# Substitutions in a minibinder against sporulation protein YabP

The target was the sporulation protein YabP from Clostridiaceae, possibly a single domain of it.

Target sequence: MESKKEMNVEEKKSNLTLQNRKKLQVSGVQEVISFNEEEIILSTSLGGLNIKGQNLKMNKLDVNNGELNITGTINSCIYRSNKKPEKKDTILSRLFR

Starting binder, 63 residues: SARALRFIRRFIELIISDIEEIRRILEGPLAGTEEGRRRIRRLLSFIENKAEIVINVIEQELQ

Predicted structure:
């Protein structure tokens, strides 16, 4: 039996659903900025989203809805109002010159 | 779609970053150590997970 999703799935273009601190579903994902076992950084329709935890793993990405399923132990989910000024071209230039 | 291609590109970039980390371990002081081997094994698992997602995204676009 699926648990009830009390989150507002359809009120915004990006929603979070967290079950038992172990399963996190994020919709409205526009880009995956960083992904490792302890931290996932996403760009979403509502802004940047920093997810911290342990043993984080990506199970599924639904391209049509930008829906991402993450498993592991979730410690925090923090929206960032400021755009990260990652200079993607500059970073690559530094690495590969 | 352009959206799917962006996801694929980004995951491939993240895979390359994991490979670069493996190279740093093999060329650094942890080379040949048990800790170095454990870190490499974990990085290989991360690469496999990301590659599975890329394949899945490609399959979604082919159907």
């Amino acid at each position: 039996m699926e648990s009830k999703k009390e989150m507002n799935v359809e009120e915004k273009k990006s929603n979070l659903t967290l079950q038992n601190r172990k399963k996190l579903q994020v919709s409205g994902v526009q880009e995956v900025i960083s992904f490792n076992e302890e931290e996932i950084i996403l760009s979403t329709s509502l802004g940047g989203l920093n997810i911290k935890g342990q043993n984080l793993k990506m199970n599924k990405l639904d391209v049509n809805n930008g829906e991402l399923n993450i498993t592991g132990t979730i410690n925090s989910c923090i929206y960032r109002s400021n755009k990260k000024p990652e200079k993607k071209d500059t970073i690559l230039s530094r690495l590969f010159r | 779609s352009a959206r799917a291609l962006r996801f694929i590109r980004r995951f491939i970039e993240l895979i390359i970053s994991d490979i670069e980390e493996i190279r740093r371990i093999l060329e650094g002081p942890l080379a040949g150590t048990e800790e170095g081997r454990r870190r490499i094994r974990r990085l290989l698992s991360f690469i496999e997970n990301k590659a599975e997602i890329v394949i899945n995204v490609i399959e979604q676009e082919l159907q």

The site consisted mainly of strands, spanning target residues Val29 to Glu37 and Lys57 to Gly66. It offered the binder's two helices both backbone groups for hydrogen bonding and hydrophobic side chains, including Val32, Phe35, Met58, Leu61 and Val63. All structures and changes in binding described here were computed, and none was checked by experiment.

Every substitution was in the binder, and each variant was compared with its parent, the best design up to that point.

## Glu20→Arg + Ile53→Met

Glu20 had no steady target contact, while Ile53 lay against target Met58, Lys60 and Leu61. Predicted affinity was much higher, and the variant became the parent. Met53 also reached target Asn59, and binder Arg10 and Leu14 gained packing against target Ile33 and Ser34, respectively. Arg20 made no steady contact, so flexible methionine fitting the strand was the likelier cause, though neither substitution was tested alone.

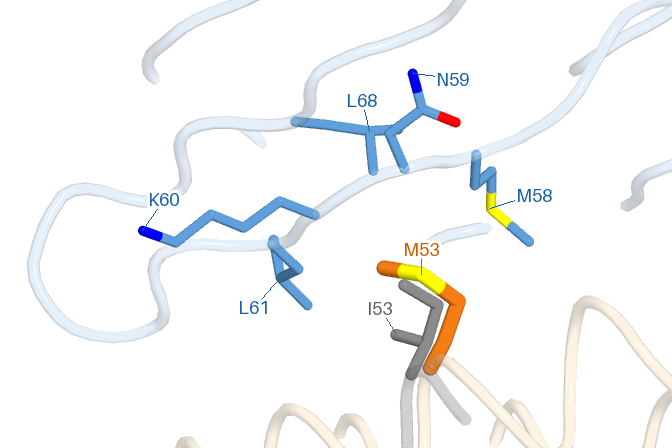
Ile53→Met beside target Met58 to Leu61, with the old side chain in gray, the new in orange and target residues in blue. Throughout, dashed lines are the polar contacts of just the one model drawn; the discussion ignores those that don't recur across predictions.

## Arg3→Met + Lys50→Arg + Met53→Ile

Arg3 hydrogen-bonded to the target backbone at Val29 and Val63, Lys50 bonded to and packed against target Phe35, and Met53 covered target Met58 to Leu61. The variant ranked far worse. Met3 only grazed target Val63, Arg50 kept the bond without the packing, and Ile53 retained methionine's partners. Losing the Arg3 bonds probably contributed.

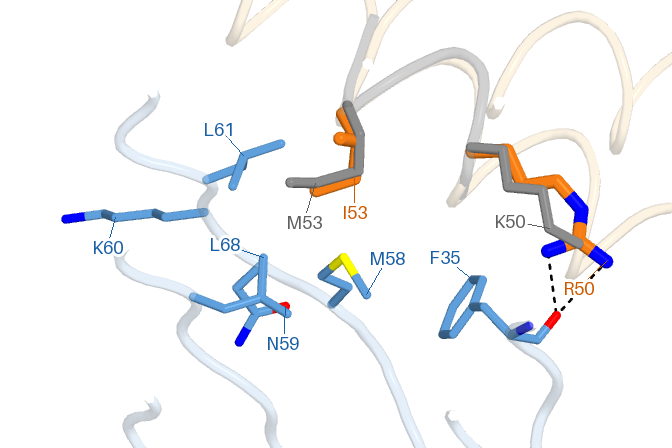
Met53→Ile and Lys50→Arg, with target Phe35 and Met58 to Leu61.

## Arg3→Tyr + Val57→Gln

Both original residues touched target Val63, and Arg3 supplied backbone hydrogen bonds. The pair was predicted to be severely damaging. The variant could not be placed confidently on the target, so there were no reliable contacts to explain the result.

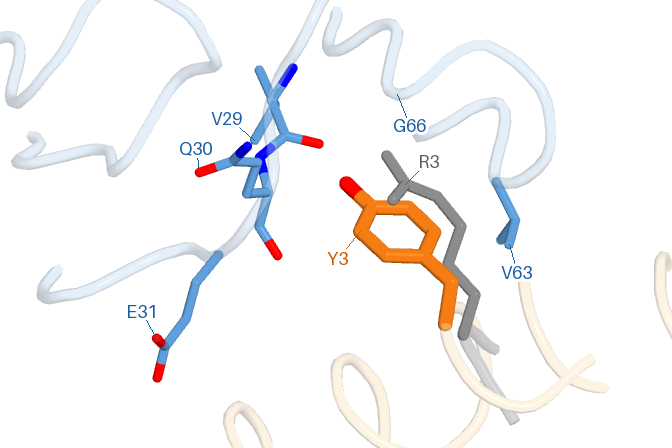
Arg3→Tyr, laid onto the parent's pose, near target Val29, Glu31 and Val63.

## Glu13→Gln

Glu13, in the first helix, made no lasting contact with the target. The substitution was predicted to be tolerated, with about the same rank, and the parent was kept. Gln13 also stayed clear, suggesting that this charge mattered little.

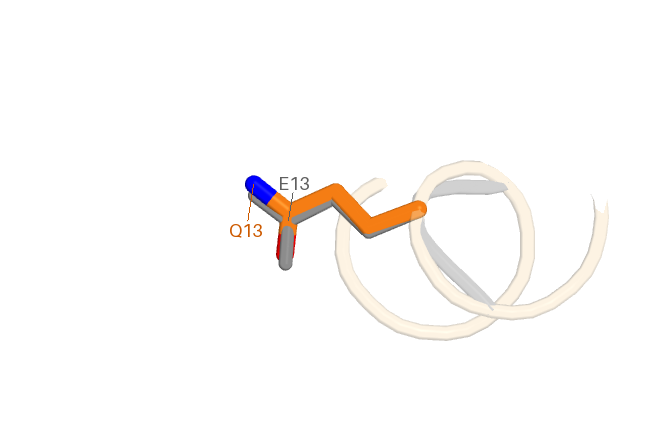
Glu13→Gln, with the parent laid onto the new pose and no target residue close enough to draw.

## Phe11→Leu + Glu52→Arg + Gln60→Ala

Phe11 rested on target Val32, Met58 and Leu61, Glu52 grazed target Lys57, and Gln60 bonded to the target backbone at Leu61 and Val63. Predicted affinity was far lower. Leu11 scarcely reached the hydrophobic patch, and neither Arg52 nor Ala60 held a contact. Reduced packing and lost hydrogen bonds were both plausible causes.

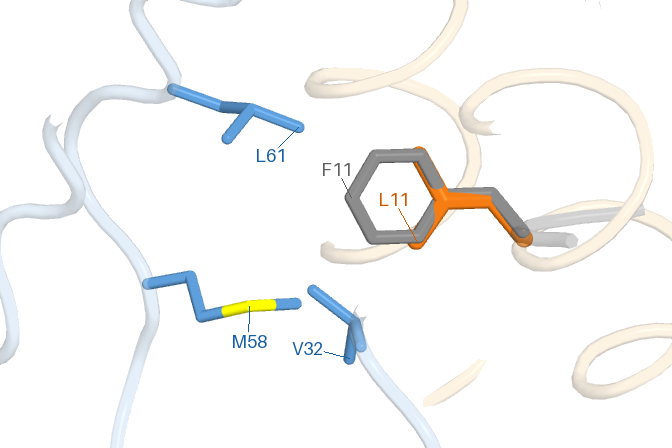
Phe11→Leu, with target Val32, Met58 and Leu61.

## Phe11→Tyr + Arg42→Phe

Phe11 occupied the target's hydrophobic patch, and Arg42 formed a salt bridge with target Glu37. This combination ranked much worse. Tyr11 kept target Val32 and Met58 but lost Leu61, while Phe42 touched Glu37 without pairing its charge. The cost may have come from the missing salt bridge, a hydroxyl in nonpolar surroundings, or both.

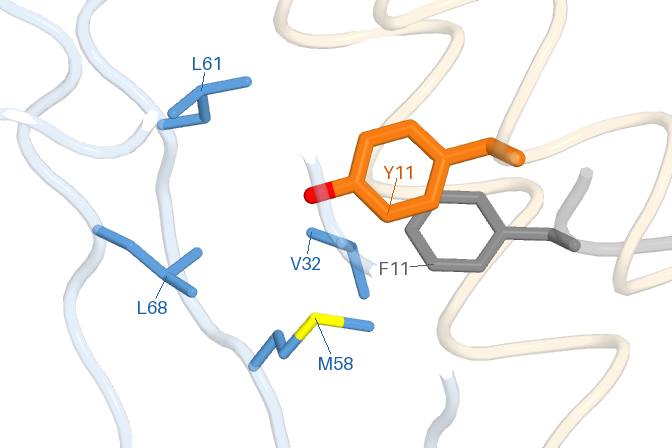
Phe11→Tyr among target Val32, Met58, Leu61 and Leu68.

## Met53→Asn + Val57→Met

Met53 lay along target Met58 to Leu61, and Val57 touched target Val63. The variant had much lower predicted affinity. Asn53 traded that packing for a backbone hydrogen bond at target Leu61, Met57 contacted target Leu61 and Val63, and binder Arg3 and Arg10 lost packing. The new bond apparently could not replace the nonpolar contact.

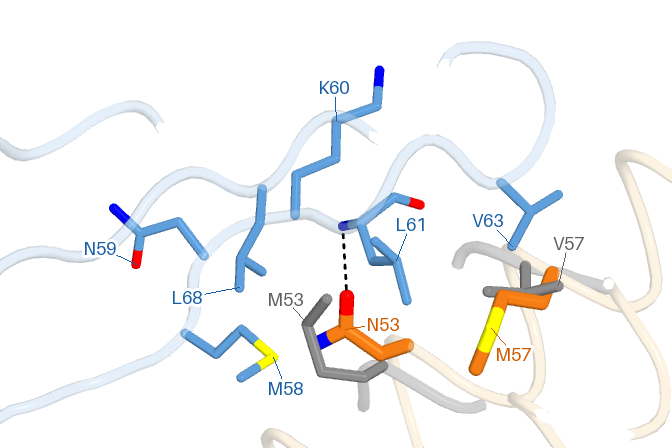
Met53→Asn and Val57→Met along target Met58 to Leu61 and Val63.

## Asn49→Lys

Asn49 fitted against target Phe35, Lys57 and Met58 and hydrogen-bonded to the Met58 backbone. This single substitution was predicted to be strongly damaging. Lys49 retained only target Phe35, which binder Phe46 no longer packed against. The short amide probably had a bonding geometry that the longer lysine could not reproduce.

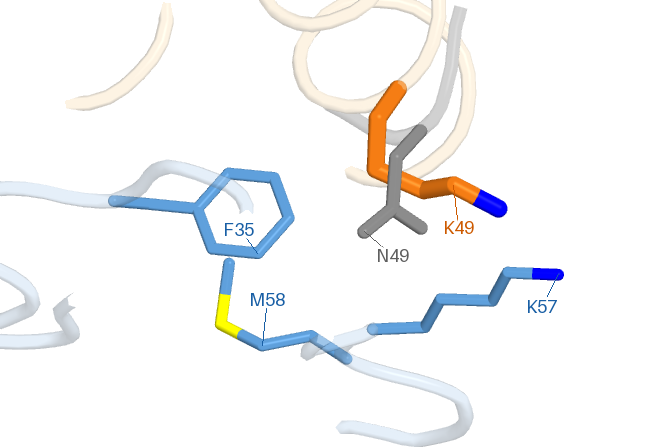
Asn49→Lys, with target Phe35, Lys57 and Met58.

## Asn49→Ser + Met53→Ile

Asn49 bonded to the target's Met58 backbone, and Met53 packed along the same strand. Replacing both gave a far worse rank. Ser49 merely brushed target Lys57, whereas Ile53 kept methionine's partners. Serine was probably too short to make the bond, though isoleucine may have added to the cost.

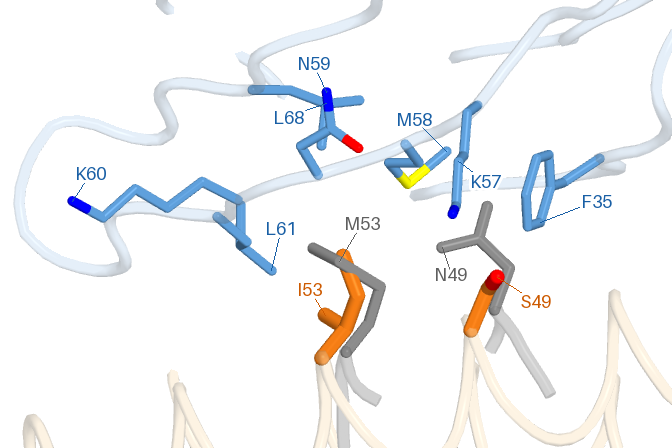
Asn49→Ser and Met53→Ile beside target Phe35 and Lys57 to Leu61.

## Asn49→Ala + Glu52→Gln

Asn49 contacted target Phe35, Lys57 and Met58, while Glu52 only just reached Lys57. Predicted affinity was much lower. Neither new residue engaged the target steadily. Since Glu52 had made so little contact, removal of the Asn49 amide was the likelier explanation.

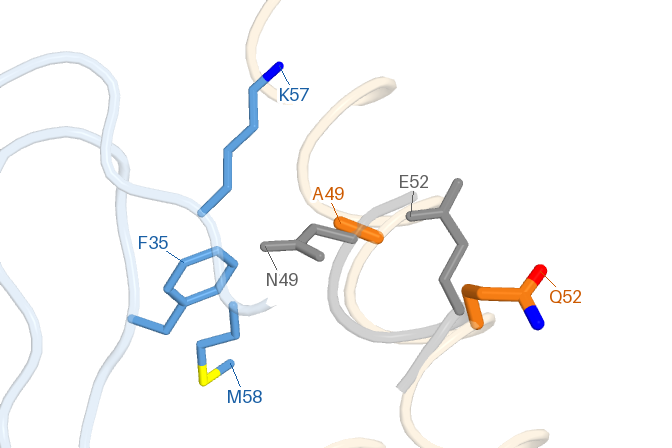
Asn49→Ala and Glu52→Gln near target Phe35, Lys57 and Met58.

## Phe7→Ile

Phe7 spanned target Val29, Gln30, Glu31, Leu61 and Val63. The variant ranked worse. Ile7 held only Leu61 and Val63, suggesting that the broad ring bridged the two stretches of the site in a way the smaller, branched side chain could not.

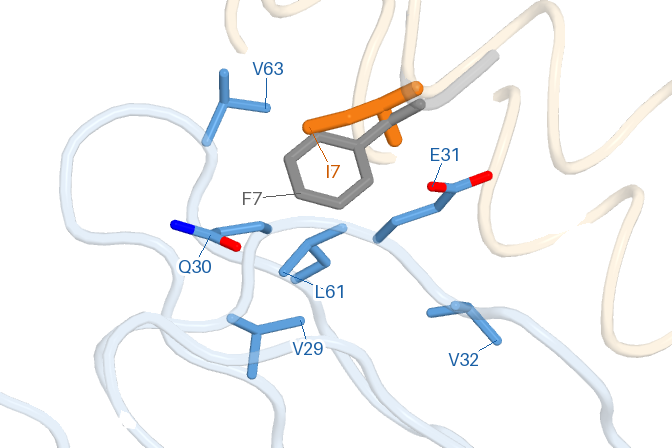
Phe7→Ile, with target Val29 to Val32, Leu61 and Val63.

## Asn49→Tyr + Asn56→Gln

Asn49 bonded to the target backbone at Met58, and Asn56 lightly touched target Lys60 and Leu61. Together the substitutions were predicted to be very damaging. Gln56 gained a backbone bond at target Leu61, but Tyr49 only skimmed target Lys57. The ring probably could not fit where asparagine had sat, masking any benefit at position 56.

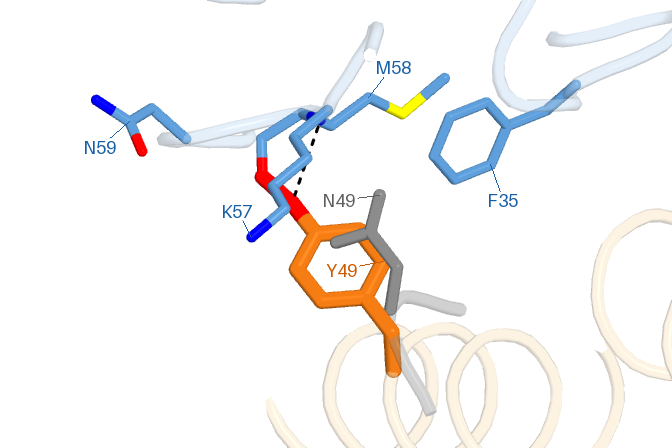
Asn49→Tyr near target Phe35 and Lys57 to Asn59.

## Phe11→Val + Met53→Phe

Phe11 and Met53 both packed against target Met58 and Leu61, among other neighbours. The variant ranked far worse than its parent. Val11 hardly reached target Met58, and Phe53 gained target Leu68 but left Asn59 and Lys60. Binder Phe7, Asn49 and Val57 also lost packing, so redistributing the bulk may have disturbed the wider fit.

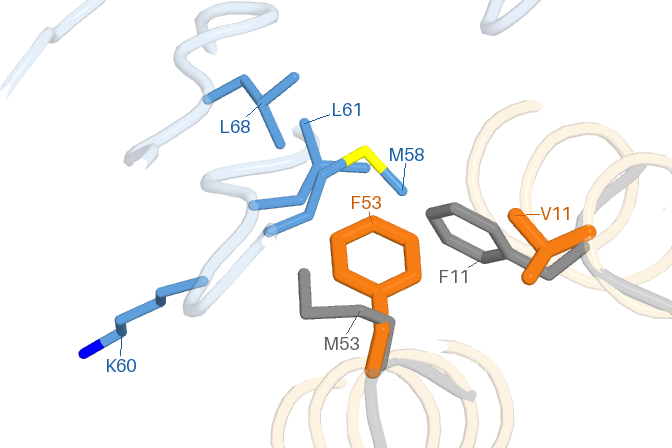
Phe11→Val and Met53→Phe near target Met58, Leu61 and Leu68, with the parent laid onto the new pose.

## Phe46→Tyr

Phe46 lay over target Phe35, Asn36 and Glu37. Predicted affinity was higher, and the substitution was carried forward. Tyr46 packed against the same residues, so these contacts did not explain the gain. Its hydroxyl may have suited this polar edge of the site.

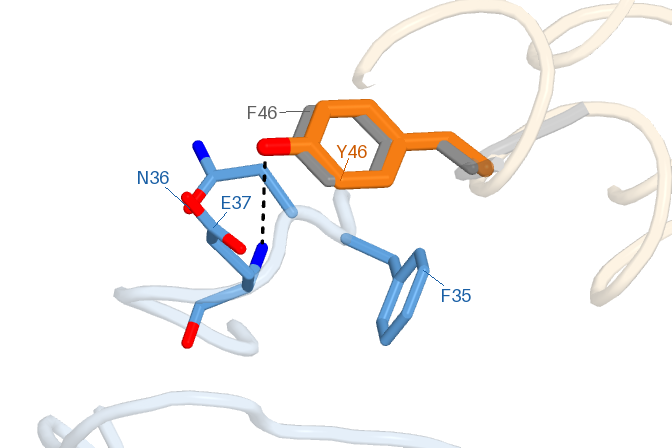
Phe46→Tyr over target Phe35, Asn36 and Glu37.

## Arg3→Leu + Arg10→Tyr + Leu14→Trp

Arg3 bonded to the target backbone at Val29 and Val63. Arg10 did so at Val32 and Ile33 and formed a salt bridge with target Glu31, while Leu14 touched target Ile33 and Ser34. The variant ranked much worse. Leu3 made only glancing contacts, Tyr10 simply packed against Glu31, and Trp14 met target Ser34, Thr90, Ile91 and Arg94. That extra reach apparently did not offset the lost polar interactions.

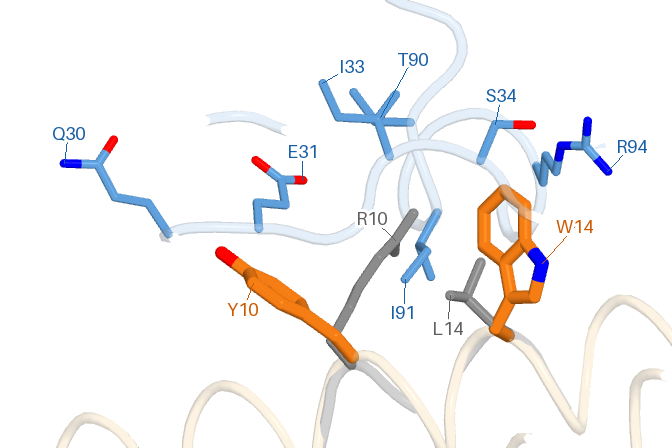
Arg10→Tyr and Leu14→Trp near target Glu31, Ile33, Ser34 and Ile91, with the parent laid onto the new pose.

## Ser17→Gly + Lys50→Leu + Asn56→Gln

Ser17 had no steady contact, Lys50 rested on target Phe35, and Asn56 grazed target Lys60 and Leu61. The set was predicted to be advantageous and gave the new parent. Gly17 remained free of the target, Leu50 kept Phe35, and Gln56 bonded to the target backbone at Asn59 and Leu61, although some packing was lost elsewhere. Glutamine's reach and leucine's nonpolar surface could each have helped, but their effects were not separated.

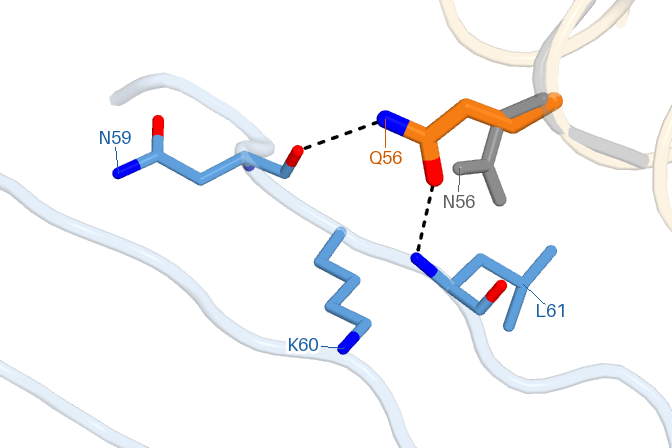
Asn56→Gln beside target Asn59, Lys60 and Leu61.

## Ala4→Leu + Met53→Phe

In this parent, Ala4 brushed target Val63, and Met53 contacted target Met58 and Asn59. Predicted affinity was far lower with the larger residues. Leu4 packed against Val63 and Phe53 added target Lys60 and Leu68, but binder Asn49 lost its packing with Met58 and Gln56 its bond to Asn59. The added bulk may have displaced these neighbours.

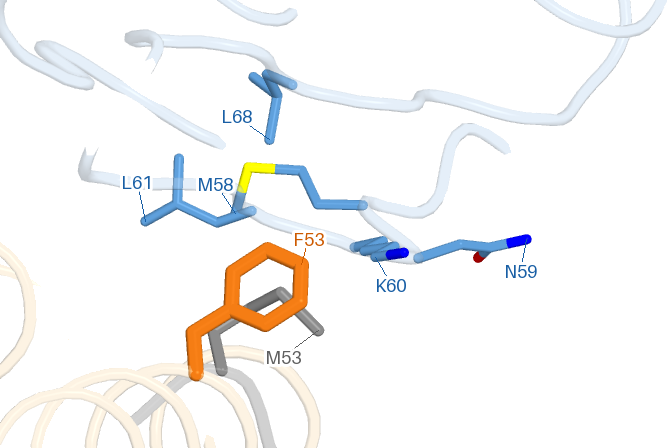
Met53→Phe, with target Met58 to Leu61 and Leu68.

## Arg42→Tyr + Asn49→Trp + Gln56→Met

Arg42 paired with target Glu37, while Asn49 and Gln56 bonded to the target backbone. The variant ranked far worse. Tyr42, Trp49 and Met56 packed against target Glu37, Met58 and Leu61, respectively, without those polar interactions. Packing alone seemed a poor replacement.

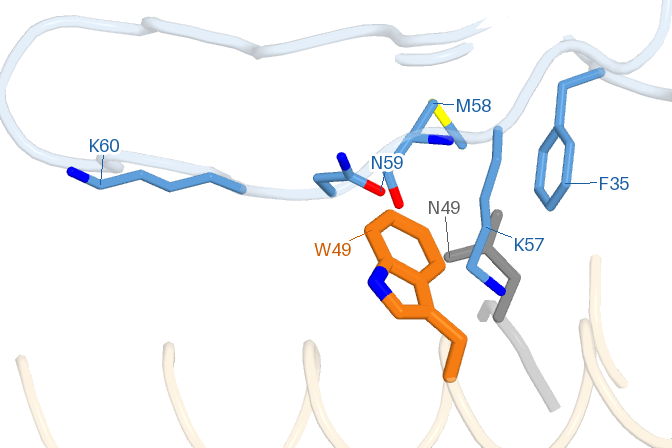
Asn49→Trp beside target Phe35 and Lys57 to Lys60.

## Asp18→Ser + Arg20→Trp

Neither Asp18 nor Arg20 touched the target consistently. Their replacement was predicted to be severely damaging. The new residues also lacked steady contacts, and binder Asn49 regained packing against target Lys57, so the contacts did not account for the loss.

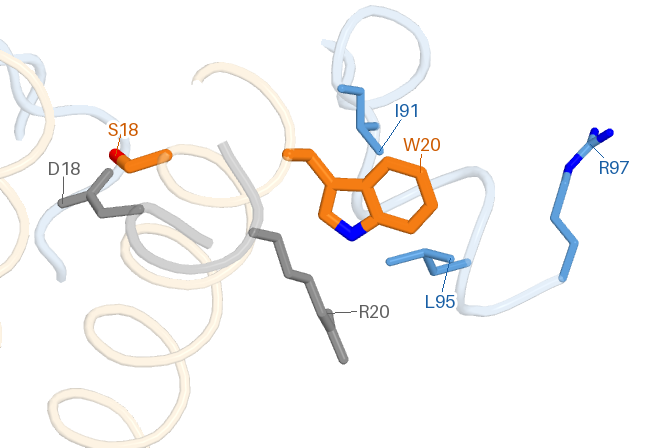
Asp18→Ser and Arg20→Trp, with target Ile91, Leu95 and Arg97.

## The final design

The best design carried Ser17→Gly + Glu20→Arg + Phe46→Tyr + Lys50→Leu + Ile53→Met + Asn56→Gln and ranked far better than the start. Its interface was predicted with confidence and included a hydrogen bond from binder Tyr46 to the backbone of target Glu37, a possible reason for tyrosine's advantage.

Final sequence: SARALRFIRRFIELIIGDIREIRRILEGPLAGTEEGRRRIRRLLSYIENLAEMVIQVIEQELQ

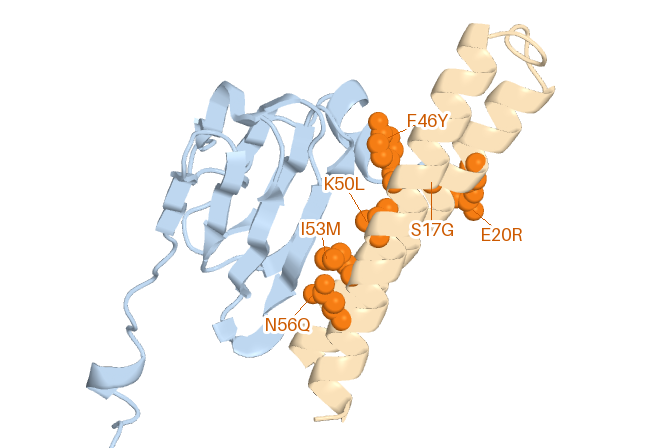
The final complex, with the target in pale blue, the binder in pale orange and side chains that differ from the start as orange spheres.

## What the target wanted from a binder

The predictions favored polar side chains that reached the target's backbone: arginine at binder positions 3 and 10, asparagine at 49, and glutamine at 56 and 60. The evidence was strongest for Asn49, since every variant replacing it ranked far worse, including a single substitution. Binder Arg10 and Arg42 also paired with target Glu31 and Glu37.

For packing, the favored binder residues were Phe7 and Phe11 over the hydrophobic patch, Tyr46 at its polar edge, Leu50 against target Phe35, flexible Met53 along the strand and Val57 against target Val63. Of these, only the preferences at 7 and 46 were isolated by single substitutions.

The predictions argued against shrinking the phenylalanines, placing a ring or a short polar residue at 53, and trading hydrogen bonds or salt bridges for hydrophobic bulk, although most of this evidence came from combined substitutions. Positions without target contacts were not automatically safe to change either, as the pair at 18 and 20 showed.